# Reshaping a helical minibinder against a NifU domain protein

A tyrosine near the N-terminus of the target offered a binder both an aromatic ring to lean on and a hydroxyl to hydrogen bond with. Around it lay a mostly helical patch of hydrophobic side chains and acidic neighbours. The target was the NIF system FeS cluster assembly NifU N-terminal domain-containing protein, and the starting design was a 72-residue minibinder that met it with its first and third helices.

Target sequence: MNDIYQELIMEHARNPRNVGVIRGAKKILAKNPFCGDEAEIYLKIKNNKVIDIKYQIQGCILSRASLSIFSEYIKGKSTSAVSKIKDEDIFKMIGGTPSPSRQKCVLFGCEAIHANLDTWPKKNPSTRLMTRRSQK

Starting binder: HPQEDAILRLLRRRVARAPRRLRREYLAKIRAIGRSSGGRRERGRQRRINNLESLFRQFRREMEEVRRQHAQ

All structures and binding effects described here were computed, not measured. Each round made substitutions in the best binder so far, called the reference, and was judged against it.

## Round 1: I7V and F56N

Binder Ile7, on the first helix, rested against target Ile4 and Tyr5, while binder Phe56, on the third, covered target Asp3, Ile4 and Glu7. With I7V and F56N, the modelled complex seemed far more loosely bound. No reliable pose emerged. Both substitutions removed hydrophobic surface beside target Ile4, a plausible cause, and the starting design remained the reference.

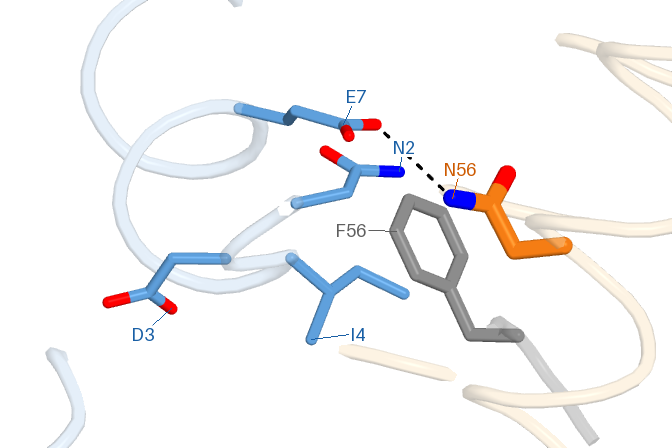
F56N near target Asp3, Ile4 and Glu7, with the old side chain gray, the new one orange and target residues blue. Only one of the repeated predictions is pictured each time, with dashes for its possible hydrogen bonds; a bond that most other predictions lack is treated as absent in the text.

## Round 2: R9K and R13Y

On the binder's first helix, Arg9 formed a salt bridge with target Glu72, and Arg13 formed one with target Glu11 while lying near the like-charged target Arg17. R9K with R13Y was worth a look, because it hardly moved predicted binding. Lys9 hydrogen bonded to the backbone of target Glu72, Tyr13 only grazed the target, and binder Arg57 gained a salt bridge to target Asp3. The old bridges appeared replaceable, but the pair was not kept.

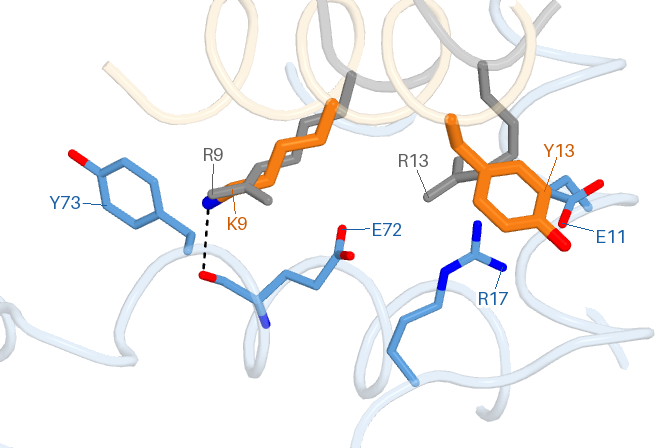
R9K and R13Y beside target Glu11, Arg17, Glu72 and Tyr73.

## Round 3: D5I and E53N

Binder Asp5 leaned on target Tyr73, and binder Glu53, on the third helix, touched and hydrogen bonded to target Tyr5. Consider D5I with E53N, which worsened predicted binding sharply. The binder could not be placed with confidence. Asparagine is shorter than glutamate and may have failed to reach Tyr5, though D5I could also have contributed.

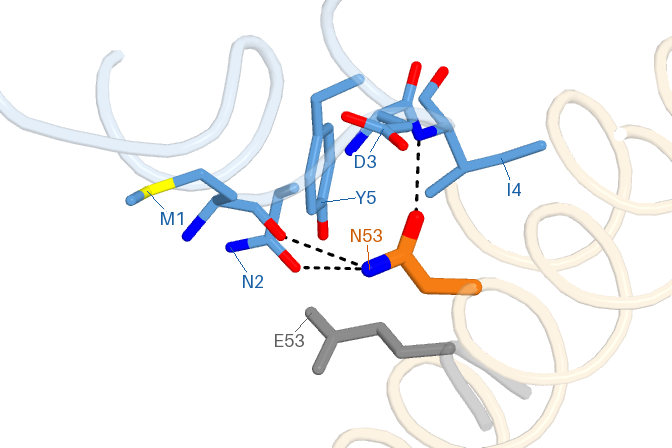
E53N beside the target stretch from Met1 to Tyr5.

## Round 4: R13K and E53V

Binder Arg13 paired with target Glu11, and binder Glu53 with target Tyr5. Carrying R13K and E53V, the binder was predicted to bind far worse than the reference. Its position was uncertain. A valine side chain cannot hydrogen bond, so losing the link to Tyr5 was a likely factor, although the lysine's effect could not be separated.

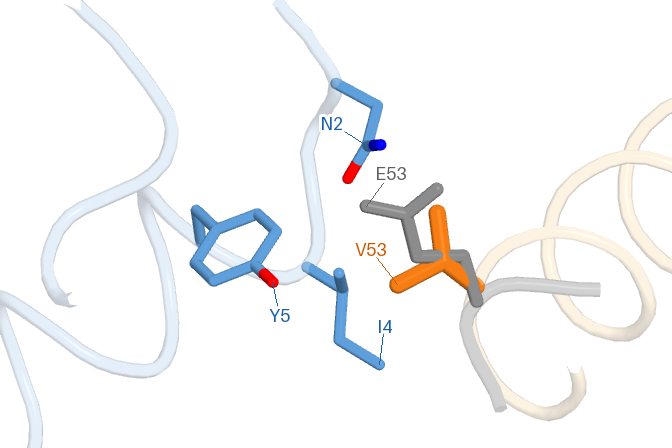
E53V with target Asn2, Ile4 and Tyr5.

## Round 5: R13K and R14K

Binder Arg13 and Arg14 both formed salt bridges with target Glu11, and Arg14 also reached target Glu7. The computed binding call for R13K with R14K was a large loss. There was no dependable structure to inspect. Since lysine keeps the positive charge, charge alone apparently did not describe what these positions needed.

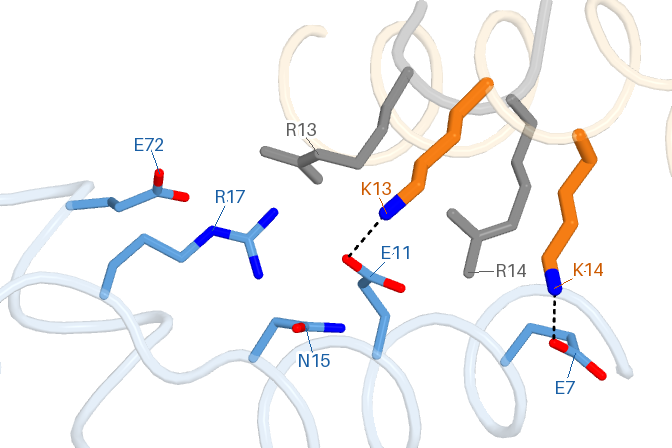
R13K and R14K near target Glu7, Glu11, Arg17 and Glu72.

## Round 6: R9Y and R13K

Binder Arg9 and Arg13 bridged to target Glu72 and Glu11, respectively. The substitution set R9Y and R13K was predicted to underperform the reference by a wide margin. No trustworthy pose was available to explain why. Every variant containing R13K had fared badly, but always alongside another substitution, so lysine was only a suspect.

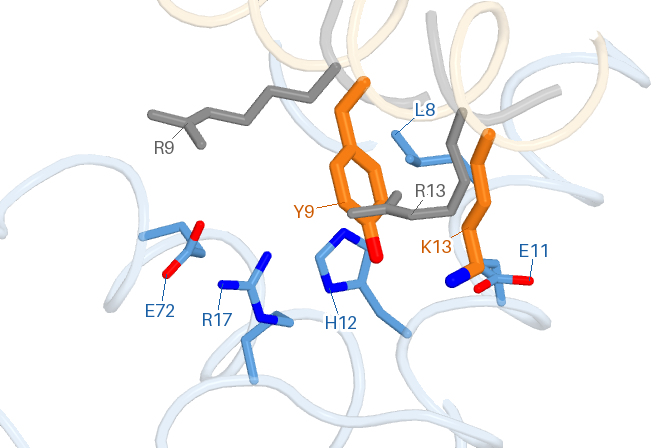
R9Y and R13K among target Leu8, Glu11, His12, Arg17 and Glu72.

## Round 7: P2K and A6M

Early in the binder's first helix, Pro2 lay against target Tyr73 and Met93, and Ala6 against target Leu8. With P2K and A6M, the predicted complex seemed much more loosely bound. Lys2 left Met93 and hydrogen bonded to the backbone of target Lys75, while Met6 traded Leu8 for target Ile69, Glu72 and Tyr73. Binder Gln3 and Asp5 lost packing too, suggesting that the longer side chains had displaced this end of the helix.

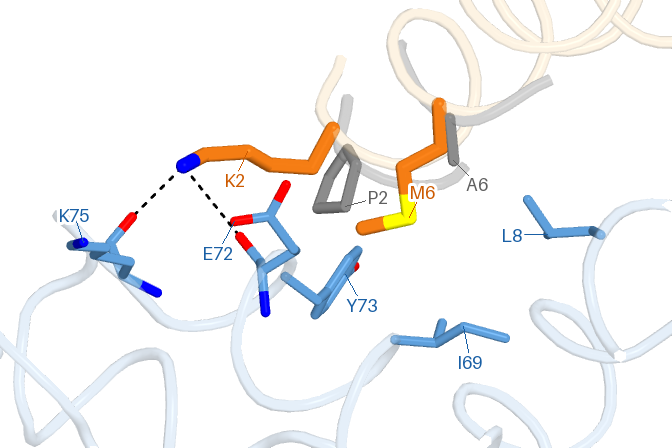
P2K and A6M near target Leu8, Ile69, Glu72, Tyr73 and Lys75, with the old binder laid onto the new pose.

## Round 8: A6V and L10F

Binder Ala6 touched target Leu8, and binder Leu10, a helical turn away, touched target Glu7, Leu8 and Glu11. A6V with L10F deserved a look, because it improved predicted binding. Val6 kept Leu8 and added target Ile69, Tyr73 and Met93, while Phe10 kept the leucine's partners and added target Ile4. Modestly larger hydrophobic side chains probably filled the patch better, outweighing some packing lost by binder Gln3 and Ile7. Both substitutions were carried forward as the new reference.

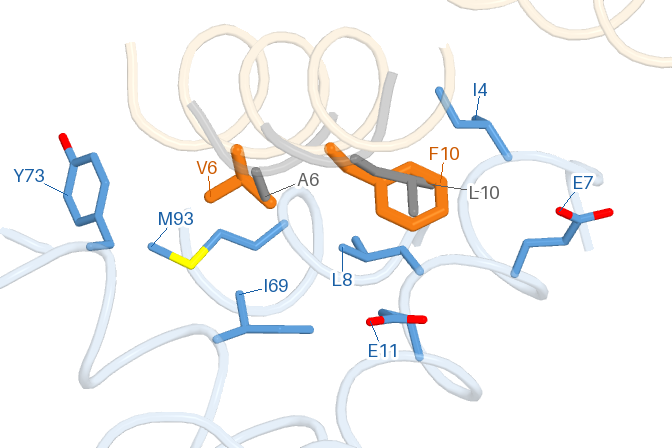
A6V and L10F against target Ile4, Glu7, Leu8, Glu11, Ile69, Tyr73 and Met93.

## Round 9: R9H and R17K

Binder Arg9 still bridged to target Glu72, whereas the binder's own Arg17 merely brushed target Glu11. Consider R9H with R17K, which left predicted binding about where it was. His9 scarcely reached Glu72, and Lys17 had no consistent partner. As in round 2, the salt bridge from position 9 seemed dispensable. The reference stayed unchanged.

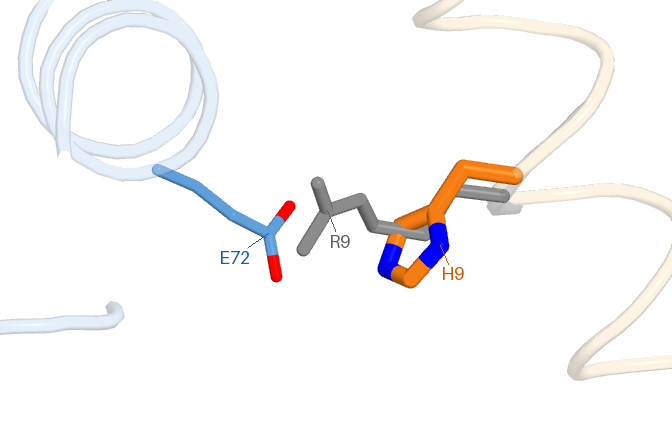
R9H beside target Glu72.

## Round 10: F10H and R14L

Binder Phe10 sat among target Ile4, Glu7, Leu8 and Glu11, and binder Arg14 bridged to Glu7. Carrying F10H and R14L, the binder was expected to bind much like the reference. His10 retained those neighbours and hydrogen bonded to Glu7 and the backbone of Leu8, while Leu14 still touched Glu7. The polar ring's new bonds may have offset the lost salt bridge. Neither substitution was adopted.

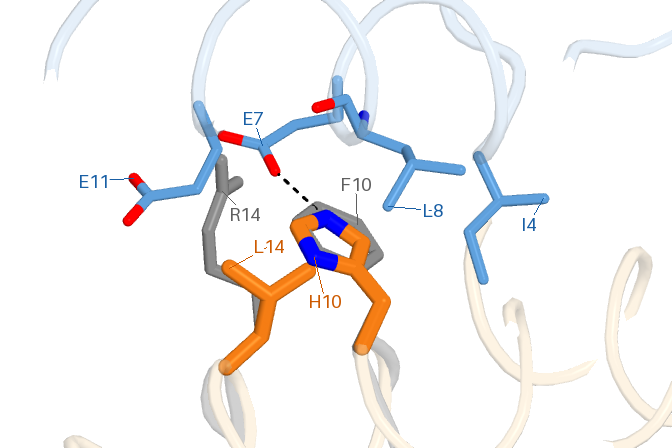
F10H and R14L with target Ile4, Glu7, Leu8 and Glu11.

## Round 11: F10I and R60I

Binder Phe10 covered the patch around target Leu8, and binder Arg60, on the third helix, formed salt bridges with target Asp3 and Glu7. The predicted binding call for F10I with R60I was a heavy loss. The model settled on no convincing arrangement. Exchanging a flat ring for a branched side chain, removing a charge that complemented the acidic surface, or both could have been responsible.

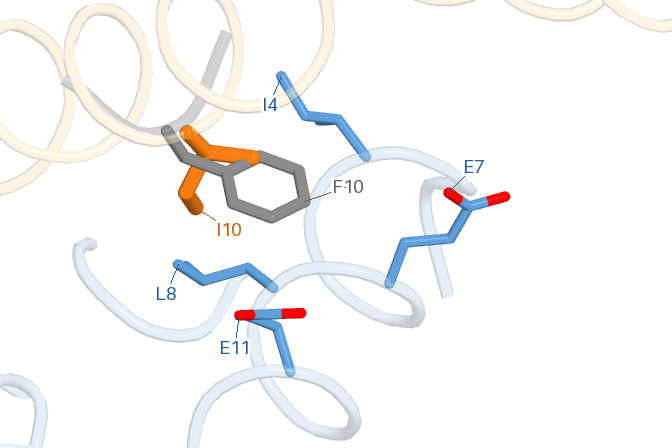
F10I near target Ile4, Glu7, Leu8 and Glu11, with the variant laid onto the earlier design's pose.

## Round 12: Q3M and F56L

Binder Gln3 hydrogen bonded to target Tyr5 and touched target Lys92, while binder Phe56 spanned target Asp3, Ile4 and Glu7. The set Q3M and F56L fell far below the reference in predicted binding. Met3 touched Tyr5 without a hydrogen bond, and Leu56 reached only Ile4. Binder Val6 and Arg9 also lost contacts. Gains at binder Arg13 and Arg57 apparently could not make up for the missing bond and reduced coverage.

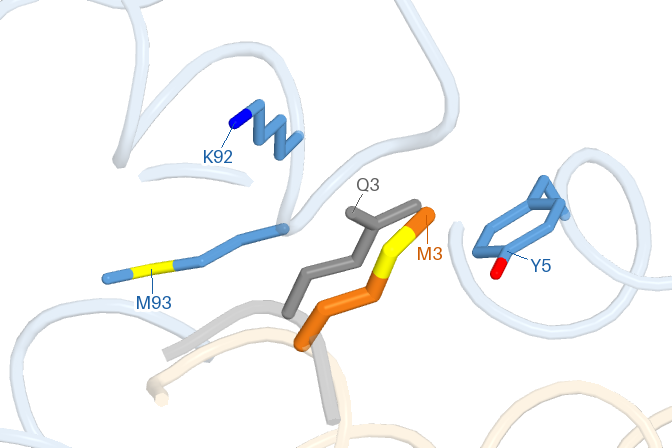
Q3M beside target Tyr5, Lys92 and Met93.

## Round 13: E53Q and R60F

Binder Glu53 lay against target Asn2 and hydrogen bonded to target Tyr5, while binder Arg60 paired with target Asp3 and Glu7. With E53Q and R60F, the computed complex seemed far less tightly bound. Gln53 only skimmed target Ile4 and Tyr5, and Phe60 rested on target Met1 and Glu7. The third helix had given up both its hydrogen bond and these salt bridges, which probably accounted for the decline.

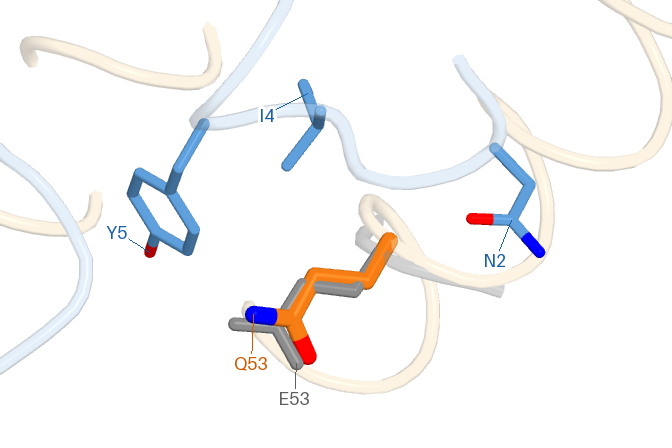
E53Q near target Asn2, Ile4 and Tyr5.

## Round 14: E53K and F56Q

Binder Glu53 held target Tyr5, and binder Phe56 lay across target Asp3, Ile4 and Glu7. E53K with F56Q merited a look, because it severely impaired predicted binding. Lys53 touched Tyr5 but no longer bonded to it. Gln56 kept Ile4 and hydrogen bonded to Glu7, seemingly a poor exchange for the aromatic ring and the original bond.

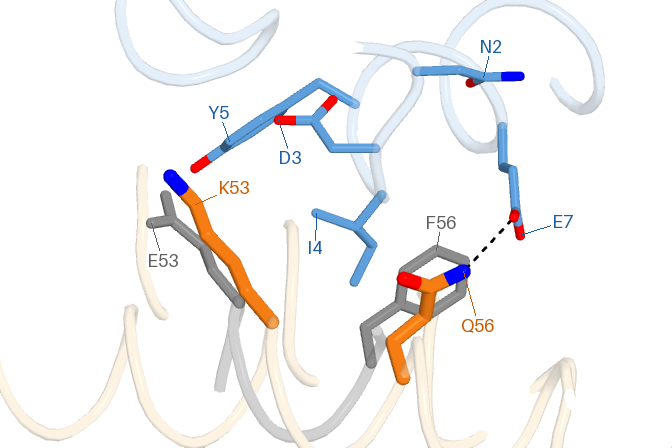
E53K and F56Q with target Asn2, Asp3, Ile4, Tyr5 and Glu7.

## Round 15: R9D and F10L

Binder Arg9 paired with target Glu72, and binder Phe10 contacted target Ile4, Glu7, Leu8 and Glu11. Consider R9D with F10L, which greatly worsened modelled binding. Leu10 kept the same partners, but Asp9 only grazed target Arg17. Binder Asp5 and Val6 came away from target Tyr73, and binder Arg13 lost the bridge it had by then formed with Glu72. An acid near Glu72 may have been repelled, and restoring leucine may have undone part of round 8's gain.

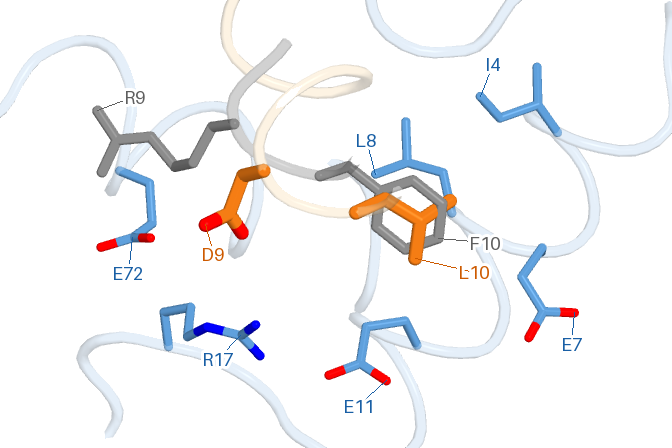
R9D and F10L among target Ile4, Glu7, Leu8, Glu11, Arg17 and Glu72.

## Round 16: E53N and R57L

Binder Glu53 engaged target Asn2 and Tyr5, and binder Arg57, one turn along, touched target Asp3. Carrying E53N and R57L, the binder was predicted to bind much worse than the reference. Asn53 hydrogen bonded to the backbone of target Ile4 instead of to Tyr5, and Leu57 made only glancing contact with target Met1 and Asn2. This again suggested that the Tyr5 bond mattered, although the loss of Arg57 could have shared the blame.

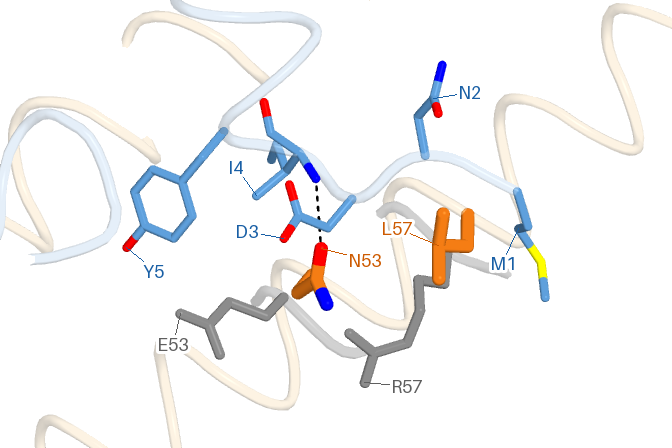
E53N and R57L beside target residues Met1 through Tyr5.

## Round 17: P2E and F10M

Binder Pro2 rested on target Tyr73 and Met93, and binder Phe10 on target Ile4, Glu7, Leu8 and Glu11. The modelled binding call for P2E with F10M was a large loss. Glu2 kept the proline's partners but lay close to target Asp89, while Met10 retained only Leu8. Repulsion between the acids and the loss of the ring's broad coverage were both plausible causes.

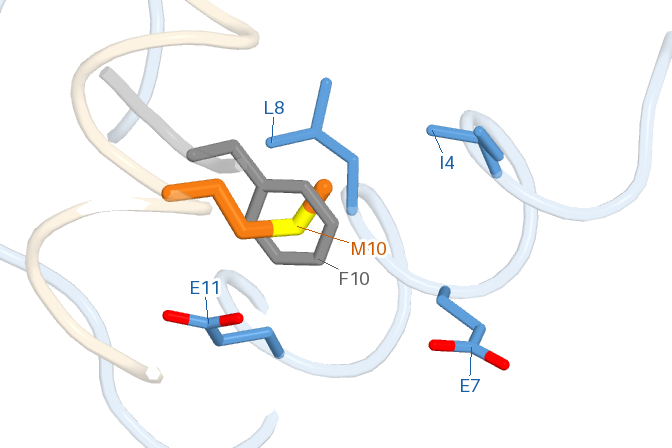
F10M with target Ile4, Glu7, Leu8 and Glu11.

## Round 18: H1G and L11F

His1, at the binder's tip, only brushed target Tyr73, and binder Leu11, on the first helix, had no lasting contact with the target. The set H1G and L11F was predicted to outperform the reference. Gly1 remained marginal, but Phe11 reached target Ile4, as binder Ile7 did once more, and binder Pro2 gained target Asp89. Binder Arg9 lost its salt bridge. Fuller burial of Ile4 was the likeliest explanation, though the glycine's share was not isolated. Both substitutions entered the reference.

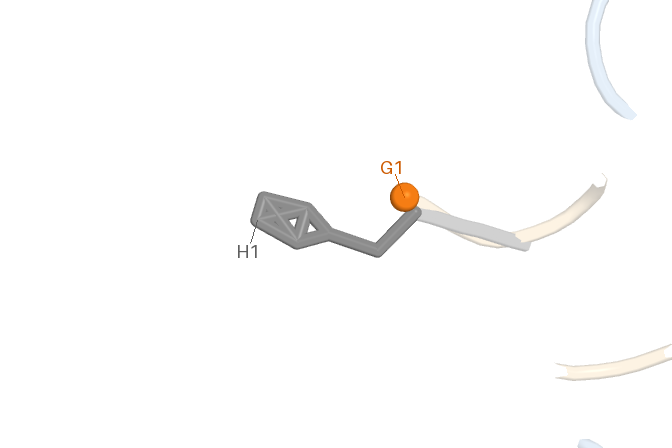
H1G, with no target residue close enough to be drawn.

## Round 19: I7M and F10Y

Binder Ile7 contacted target Ile4 and Tyr5, and binder Phe10 contacted target Ile4, Glu7, Leu8 and Glu11. With I7M and F10Y, the predicted complex seemed far more loosely bound. Both new side chains kept those partners, and Tyr10 even added a hydrogen bond to Glu7, so the contacts did not explain the result. The pair was dropped.

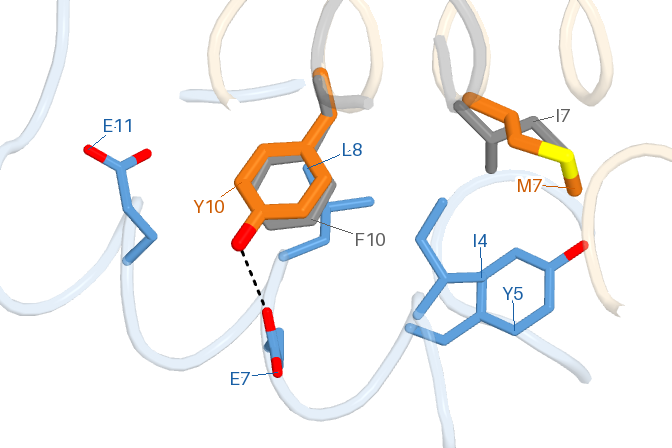
I7M and F10Y against target Ile4, Tyr5, Glu7, Leu8 and Glu11.

## The resulting design

The best design came from round 18 and carried H1G, A6V, L10F and L11F. It had a confidently modelled interface and was predicted to bind far better than the starting design.

Final binder: GPQEDVILRFFRRRVARAPRRLRREYLAKIRAIGRSSGGRRERGRQRRINNLESLFRQFRREMEEVRRQHAQ

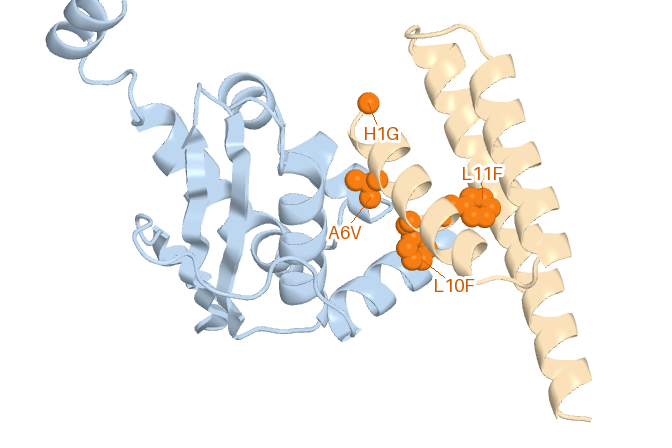
The whole final complex, with the target pale blue, the binder pale orange and side chains that differ from the start as orange spheres.

## What this target wants from a binder

The predictions favored a well-filled hydrophobic face on the binder's first helix. Val6 fitted among target Leu8, Ile69, Tyr73 and Met93, with binder Pro2 alongside, while binder Ile7, Phe10 and Phe11 gathered around target Ile4. Binder position 10 did well with phenylalanine and tolerated histidine alongside R14L, but a ring was no guarantee, as the tyrosine variant showed.

They also favored keeping binder Gln3 and Glu53 as hydrogen-bond partners for target Tyr5, binder Phe56 as a broad cover for target Ile4, and binder Arg60 opposite target Asp3 and Glu7. The salt bridges from binder positions 9, 13 and 14 seemed more negotiable.

Because substitutions always came in pairs, these preferences remain inferences. On that footing, the predictions argued against long side chains at binder positions 2 and 6, acids near target Glu72 or Asp89, and lysine at binder position 13. They also argued against replacing binder Glu53, Phe56 or Arg60, since every variant that did so was predicted to bind far worse.